# Mutations at the interface of a helical minibinder and an integrative and conjugative element protein

A phenylalanine at one end of the binding site meets side chains from two binder helices at once. It belongs to the target, an integrative and conjugative element protein, whose helical site mixes hydrophobic and charged residues. The binder is an 80-residue, three-helix minibinder. All structures and binding effects described here are computed, not measured.

Target sequence: MTIIERLEEKVTRQESKVARETEKLADYREQLETAMFATFKRRQSISHMSFEEALDHAFGRERQFDDSEFRKDEMSE

Starting binder sequence: SRLQDEFARLFVLAVYLVQRGREDDLDEIARLIDEAKAKADEIDAEPDGEISPSTKEAVNRAYDRLVAHFDEVKRRLAAQ

Predicted structure:
């Protein structure tokens, strides 16, 4: 077996591993999507929000990047 | 509705990833935004009796906000 053939086999094996891990990542992201959607629906139900209000609140106080960045930006103090 | 639920699923995950603001997530965010647009277009195509115009407007507004935040994240990461 040549050096090139050996390296080609390594590349092929690595490509298979990447494909497998890509599938796992997609599966985990689908599970995450489902869990976050369940949380969205639960908050909507508890707060008696319309669908329109729930969409607006997705960028709400609990996930305010601006507030987090604002707190970190206050390092000048 | 089922279409509203499907949009919401994509939307909340995209919002989460945008708020995390990681470079490694940019391709996934772009994919989620494309899928969310496809669902928003399906919602727009529904009869007004099935999905109200105000719901369609809210979906499109939410999509536009998501895109605006994604653009901001991309700009911030490019400036590093």
């Amino acid at each position: 077996m040549t050096i090139i053939e050996r390296l080609e086999e390594k590349v092929t094996r690595q490509e298979s591993k990447v494909a497998r891990e890509t599938e796992k990542l997609a599966d985990y992201r689908e599970q995450l999507e489902t869990a976050m959607f369940a949380t969205f629906k639960r908050r909507q139900s508890i707060s008696h929000m319309s669908f329109e209000e729930a969409l607006d609140h997705a960028f709400g106080r609990e996930r305010q990047f601006d507030d987090s960045e604002f707190r970190k930006d206050e390092m000048s103090e | 509705s089922r279409l509203q639920d499907e949009f919401a699923r994509l939307f909340v995950l995209a919002v989460y990833l945008v708020q995390r603001g990681r470079e490694d997530d940019l391709d996934e965010i772009a994919r989620l935004i494309d899928e969310a647009k496809a669902k928003a277009d399906e919602i727009d195509a529904e009869p007004d009796g099935e999905i109200s115009p105000s719901t369609k407007e809210a979906v499109n507004r939410a999509y536009d906000r998501l895109v605006a935040h994604f653009d901001e994240v991309k700009r911030r990461l490019a400036a590093q």

Each mutant is made from, and compared with, the working design, meaning the best binder so far. Mutations always refer to the binder.

## R9→E/F11→S

In binder helix 1, R9 lies against target E33 and F37 and hydrogen-bonds to T34, while F11 contacts target L55, A58 and F59. The binder bearing R9→E/F11→S is predicted to underperform the working design. Its placement is uncertain, but an acid near target E33 and the loss of a large hydrophobic group are both plausible costs.

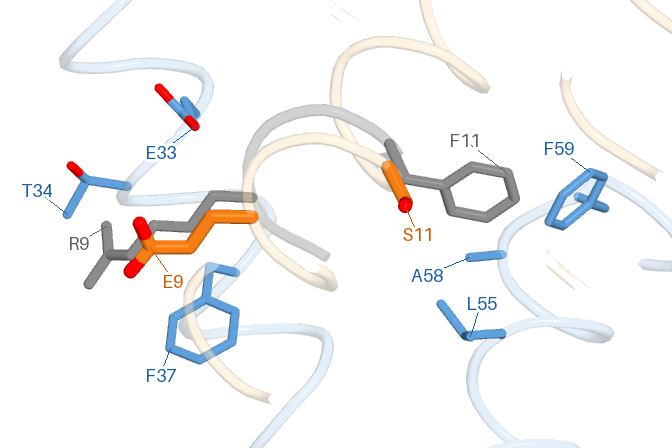
R9→E/F11→S, with old side chains in gray, new ones in orange, and target E33, T34, F37, L55, A58 and F59 in blue. The close-ups each come from a single predicted structure, whose polar contacts are dashed; the text counts only contacts that most of the models share.

## F11→L/R20→M

Leucine replaces the ring facing target L55, A58 and F59, and methionine replaces a helix 1 arginine with no stable target contact. Predicted binding strength seems level with the working design. Binder L11 still reaches target L55 and F59, suggesting that a smaller hydrophobic group suffices, and M20 stays unengaged.

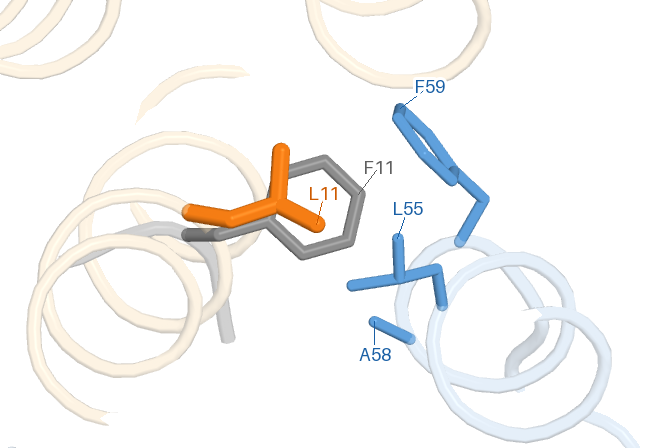
F11→L beside target L55, A58 and F59.

## Q19→M/A58→V

Binder Q19, in helix 1, grazes target A58 and F59, while the binder's own A58, in helix 3, rests on target E52. Q19→M/A58→V is modelled as a probable wash. M19 brushes target F59 and V58 keeps the E52 contact. Binder V15 gains target A58, perhaps offsetting the contacts that binder S54 and T55 lose.

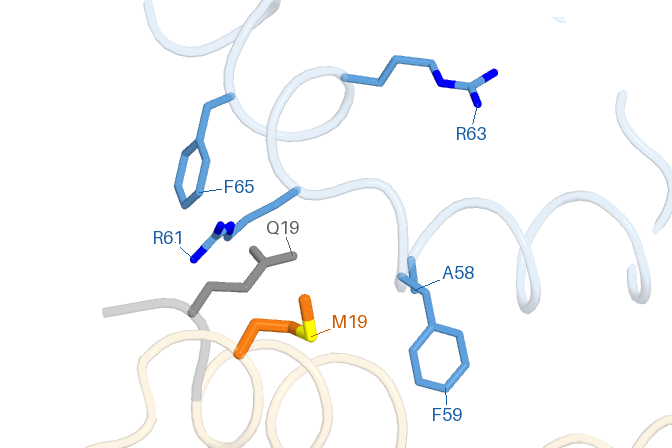
Q19→M near target A58, F59, R61, R63 and F65.

## R9→N/A58→N

Asparagine replaces both binder R9, which engages target E33, T34 and F37, and binder A58, next to target E52. This mutant is predicted to underperform the working design by a wide margin. No reliable arrangement emerges. Asparagine may be too short to stand in for arginine, though either mutation could be responsible.

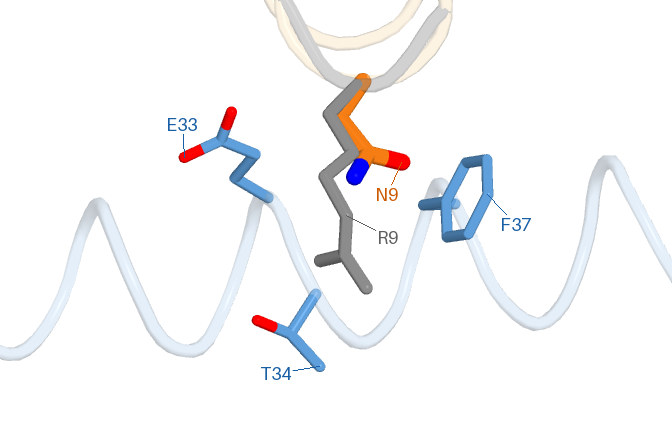
R9→N, laid onto the earlier design's pose, with target E33, T34 and F37.

## Y16→V/T55→M

Binder Y16, in helix 1, covers target L32 and M36, and T55, in helix 3, meets target F51. Computed binding for Y16→V/T55→M seems far weaker than for the working design. The new contacts cannot be assigned; valine may leave a hydrophobic patch uncovered, or methionine may crowd target F51.

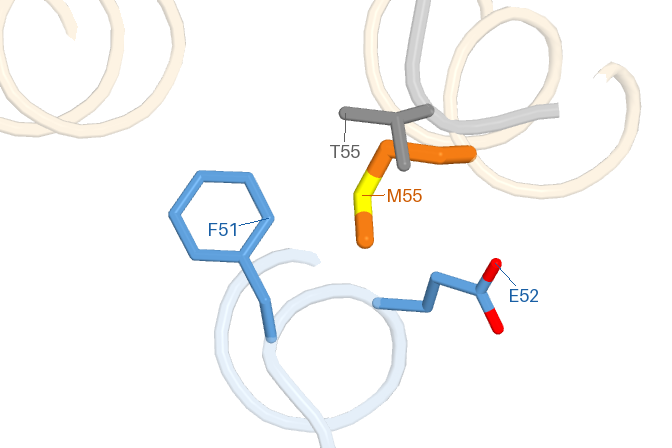
T55→M beside target F51 and E52.

## A8→W/R9→N

Binder A8 sits against target F37 and F40, and its neighbor R9 spans target E33, T34 and F37. The prediction for A8→W/R9→N is a probable large impairment. The binding geometry is unresolved. Tryptophan may not fit where a methyl group sat, but this mutant also lacks the arginine.

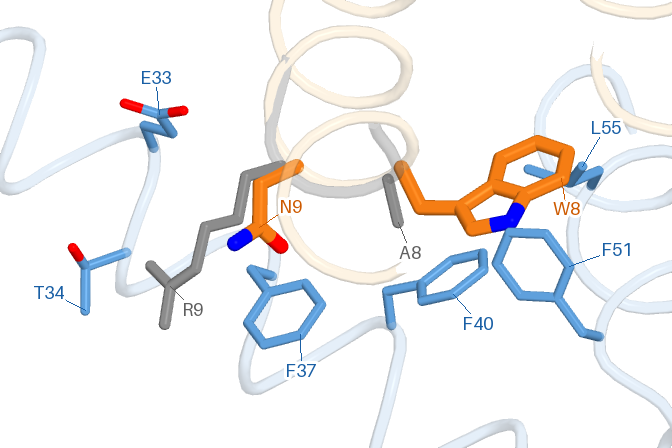
A8→W/R9→N, laid onto the earlier design's pose, with target residues including E33, F37 and F40.

## R9→I

Binder R9, the partner of target E33, T34 and F37, changes alone. The binder bearing R9→I is expected to underperform the working design. It cannot be placed with confidence, but the cost traces to position 9, probably because isoleucine lacks arginine's reach, charge and hydrogen bonding.

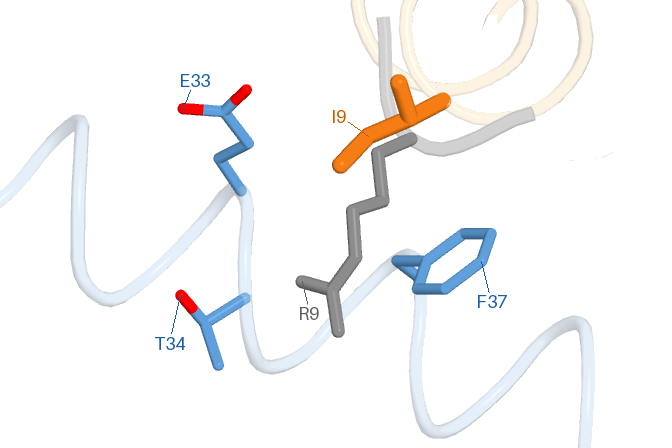
R9→I beside target E33, T34 and F37.

## L10→K

Binder L10, in helix 1, makes only glancing contact with target E33. Predicted binding strength for L10→K seems higher than for the working design. The lysine lies along target E33 and forms a salt bridge with it, and binder T55 gains a hydrogen bond to target E52. Pairing the acid with a flexible positive side chain likely explains the gain. L10→K is carried forward.

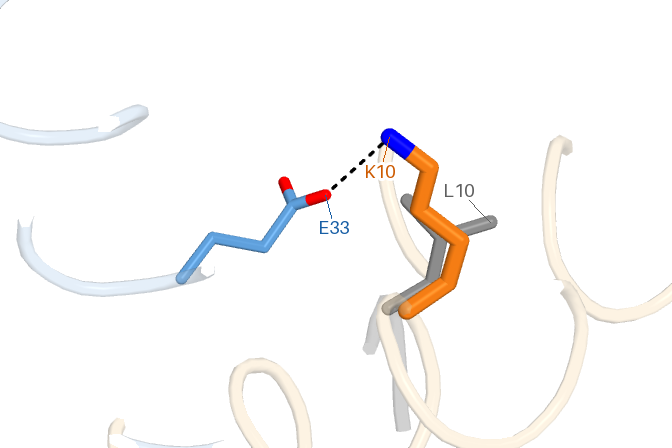
L10→K beside target E33.

## S52→N/H69→W

Binder S52, in a loop, skims target E52, and H69, in helix 3, leans on target F59. S52→N/H69→W computes as a probable wash. N52 has no lasting contact, and binder T55 loses its hydrogen bond to target E52. W69 keeps target F59 but finds no new partner, so the larger ring seems to add little.

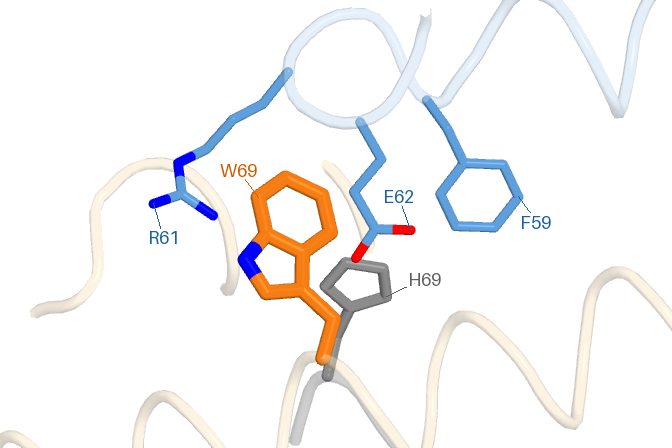
H69→W near target F59, R61 and E62.

## Q4→Y

Binder Q4, early in helix 1, contacts target F51. The binder bearing Q4→Y is predicted to underperform the working design. Tyrosine still meets target F51, but binder T55 and V59 no longer do. The bulky ring may displace helix 3 packing, a loss that a new backbone hydrogen bond between binder T55 and target E52 apparently cannot repay.

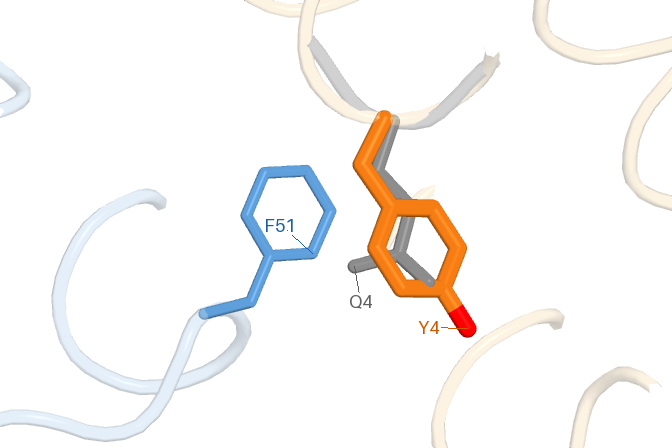
Q4→Y beside target F51.

## Y16→H/E28→F

Binder Y16 now rests on target M36, and E28, in helix 2, lies against target R29 in a salt bridge. Modelled binding for Y16→H/E28→F seems stronger than for the working design. H16 retains target M36 and F28 lies against target R29, although binder L66 loses contact with target F59. An aromatic face may suit this arginine better than an acid does, but this mutant cannot apportion the credit. Both mutations are carried forward.

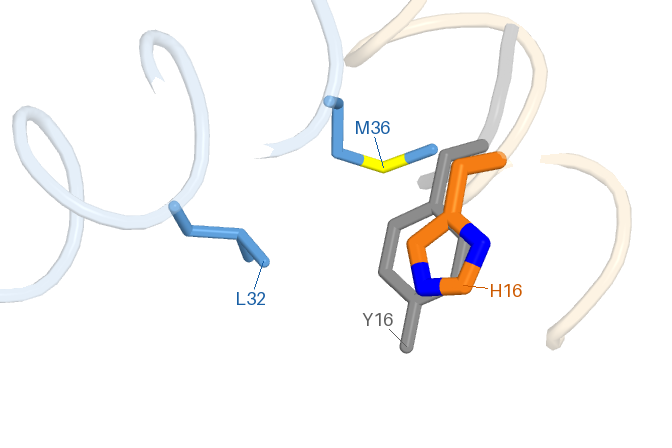
Y16→H beside target L32 and M36.

## Q4→K/R9→Y

Binder Q4 meets target F51, while R9 contacts target T34 and F37 and now forms a salt bridge with E33. Q4→K/R9→Y is modelled as a probable impairment. K4 keeps target F51, and Y9 preserves the packing and the hydrogen bond to target T34. The missing salt bridge is a plausible cause, though K4 may contribute and binder S54 also loses its hydrogen bond to target E52.

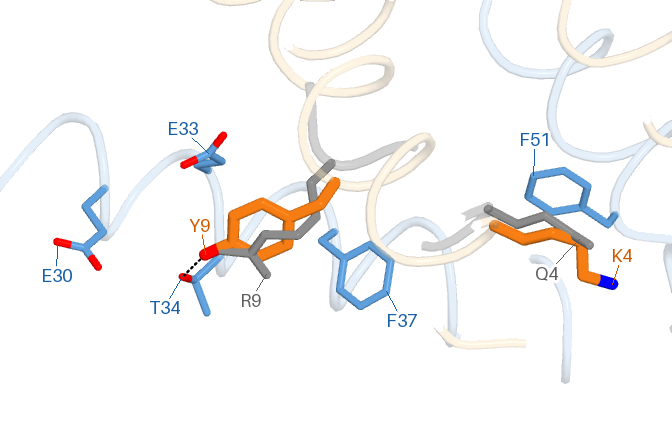
Q4→K/R9→Y with target E30, E33, T34, F37 and F51.

## F28→W/R65→V

Binder F28 covers target R29, and R65, in helix 3, pairs with target D56 and touches F59. The binder bearing F28→W/R65→V is predicted to perform like the working design. W28 reaches target R29 and L32, V65 keeps target F59, and binder Q19 also settles against that ring. The lost salt bridge is either minor or balanced by the added packing.

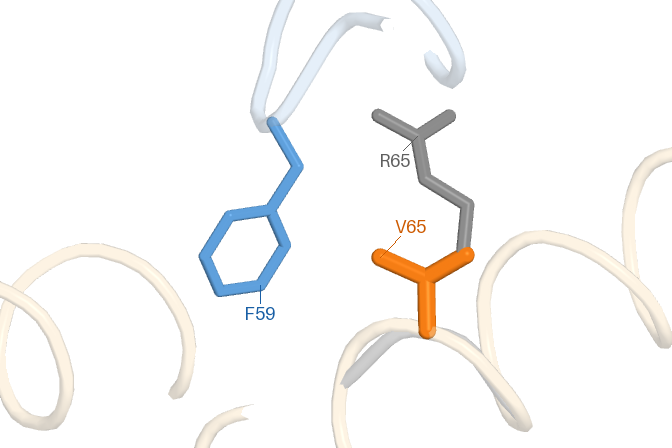
R65→V beside target F59, with the old binder laid onto the new pose.

## H69→R

Arginine replaces the binder histidine next to target F59. Computed binding strength seems level with the working design. R69 holds that contact but approaches the positive charge of target R63. Any repulsion may be offset by a new hydrogen bond from binder R65 to the backbone of target D56.

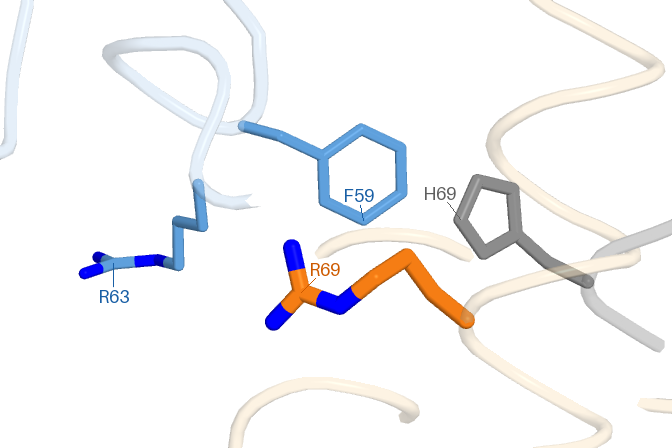
H69→R near target F59 and R63.

## S54→R/H69→K

In helix 3, binder S54 hydrogen-bonds to target E52 and H69 adjoins target F59. The prediction for S54→R/H69→K is a probable wash. R54 only grazes target E52, while K69 and binder L66 contact target F59. Binder R65 trades its salt bridge with target D56 for a backbone hydrogen bond. These polar contacts appear adaptable.

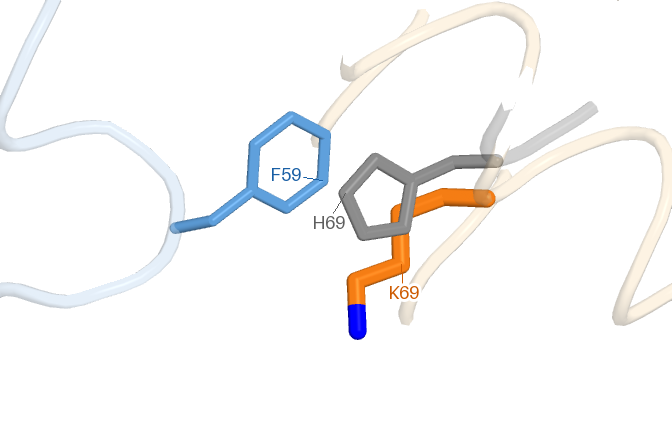
H69→K beside target F59.

## F28→D

Aspartate replaces the binder ring lying on target R29. The binder bearing F28→D is expected to underperform the working design. D28 contacts that arginine and forms a salt bridge with it, so charge pairing seems worth less here than a broad aromatic surface, possibly because of cation–π attraction.

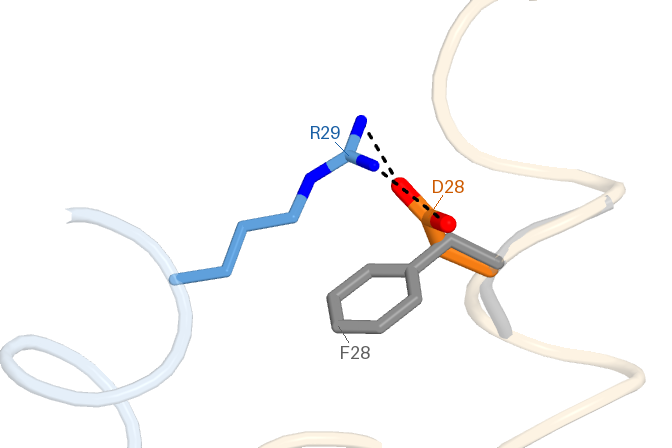
F28→D beside target R29, with the old binder laid onto the new pose.

## K10→F/R65→L

Binder K10 pairs with target E33, and R65 engages target D56 and F59. Predicted binding strength for K10→F/R65→L seems lower than for the working design. F10 scarcely reaches target E33, and binder R9 loses its salt bridge there too. L65 keeps only target F59, joined by binder L66. Because an earlier mutant tolerates losing R65, the losses at target E33 are the likelier cause.

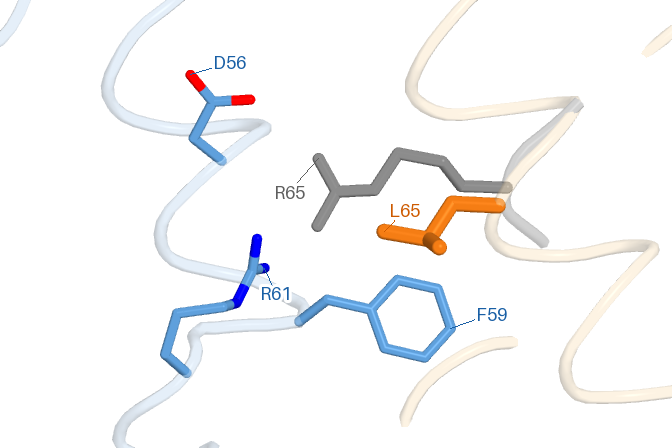
R65→L near target D56, F59 and R61.

## R31→M

Binder R31, in helix 2, holds a positive charge close to target R29. R31→M computes as a probable wash. Methionine removes that charge and makes no persistent contact, suggesting that the repulsion costs little.

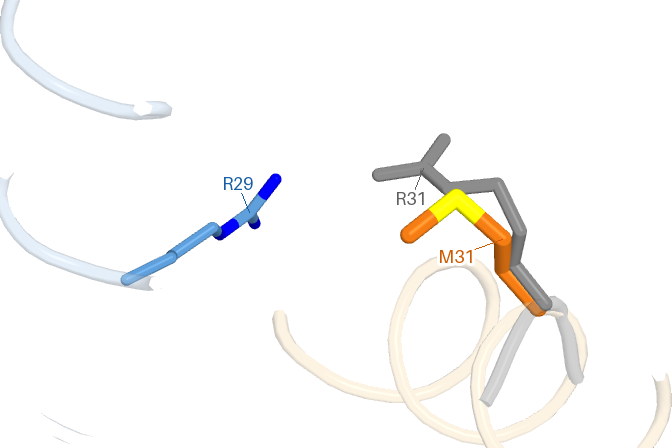
R31→M near target R29.

## F28→E/R31→E

Glutamates replace binder F28, which rests on target R29, and binder R31, which sits near it. This mutant is predicted to underperform the working design. E28 restores the original salt bridge, while E31 finds no steady partner. As with aspartate, losing the ring at position 28 is the likely cost.

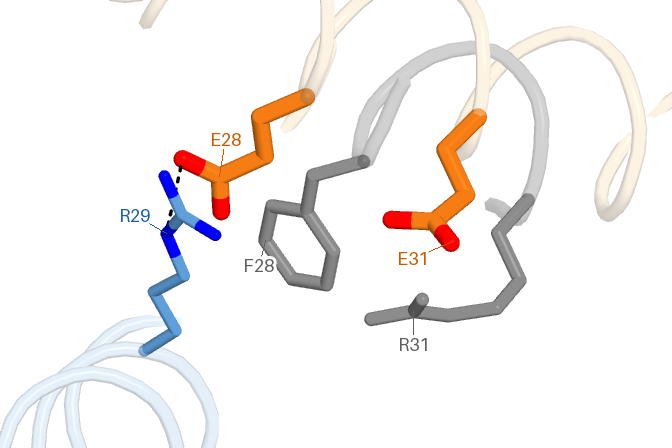
F28→E/R31→E around target R29.

## The final design and what the target favors

The best design overall carries L10→K/Y16→H/E28→F. It is predicted to bind far better than the start, with a confidently modelled interface.

Final binder sequence: SRLQDEFARKFVLAVHLVQRGREDDLDFIARLIDEAKAKADEIDAEPDGEISPSTKEAVNRAYDRLVAHFDEVKRRLAAQ

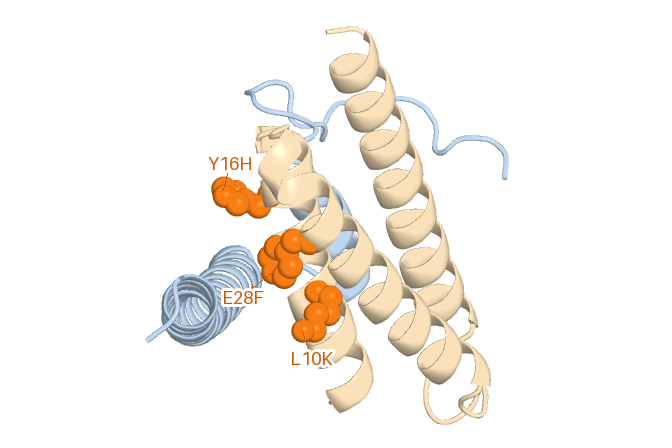
The final complex, with the target in pale blue, the binder in pale orange and side chains that differ from the start as orange spheres.

In the models, binder helix 1 supplies most of the hydrophobic core: F7, A8, F11, V12, L13, V15 and H16 cover target L32, M36, F37, F40, L55 and F59. Helix 3 adds packing on target F51, L55 and F59. Around this core, the predictions favor arginine at binder position 9 and lysine at 10, both facing target E33, and an aromatic ring at 28 against target R29. Binder position 11 appears to accept leucine, and positions 31, 65 and 69 tolerate some variety.

The predictions disfavor replacing binder R9, placing an acid at 28 despite its salt bridge, and putting tyrosine at 4. Tryptophan at 8, serine at 11, valine at 16, methionine at 55 and asparagine at 58 also warrant caution, although each appears only alongside another mutation.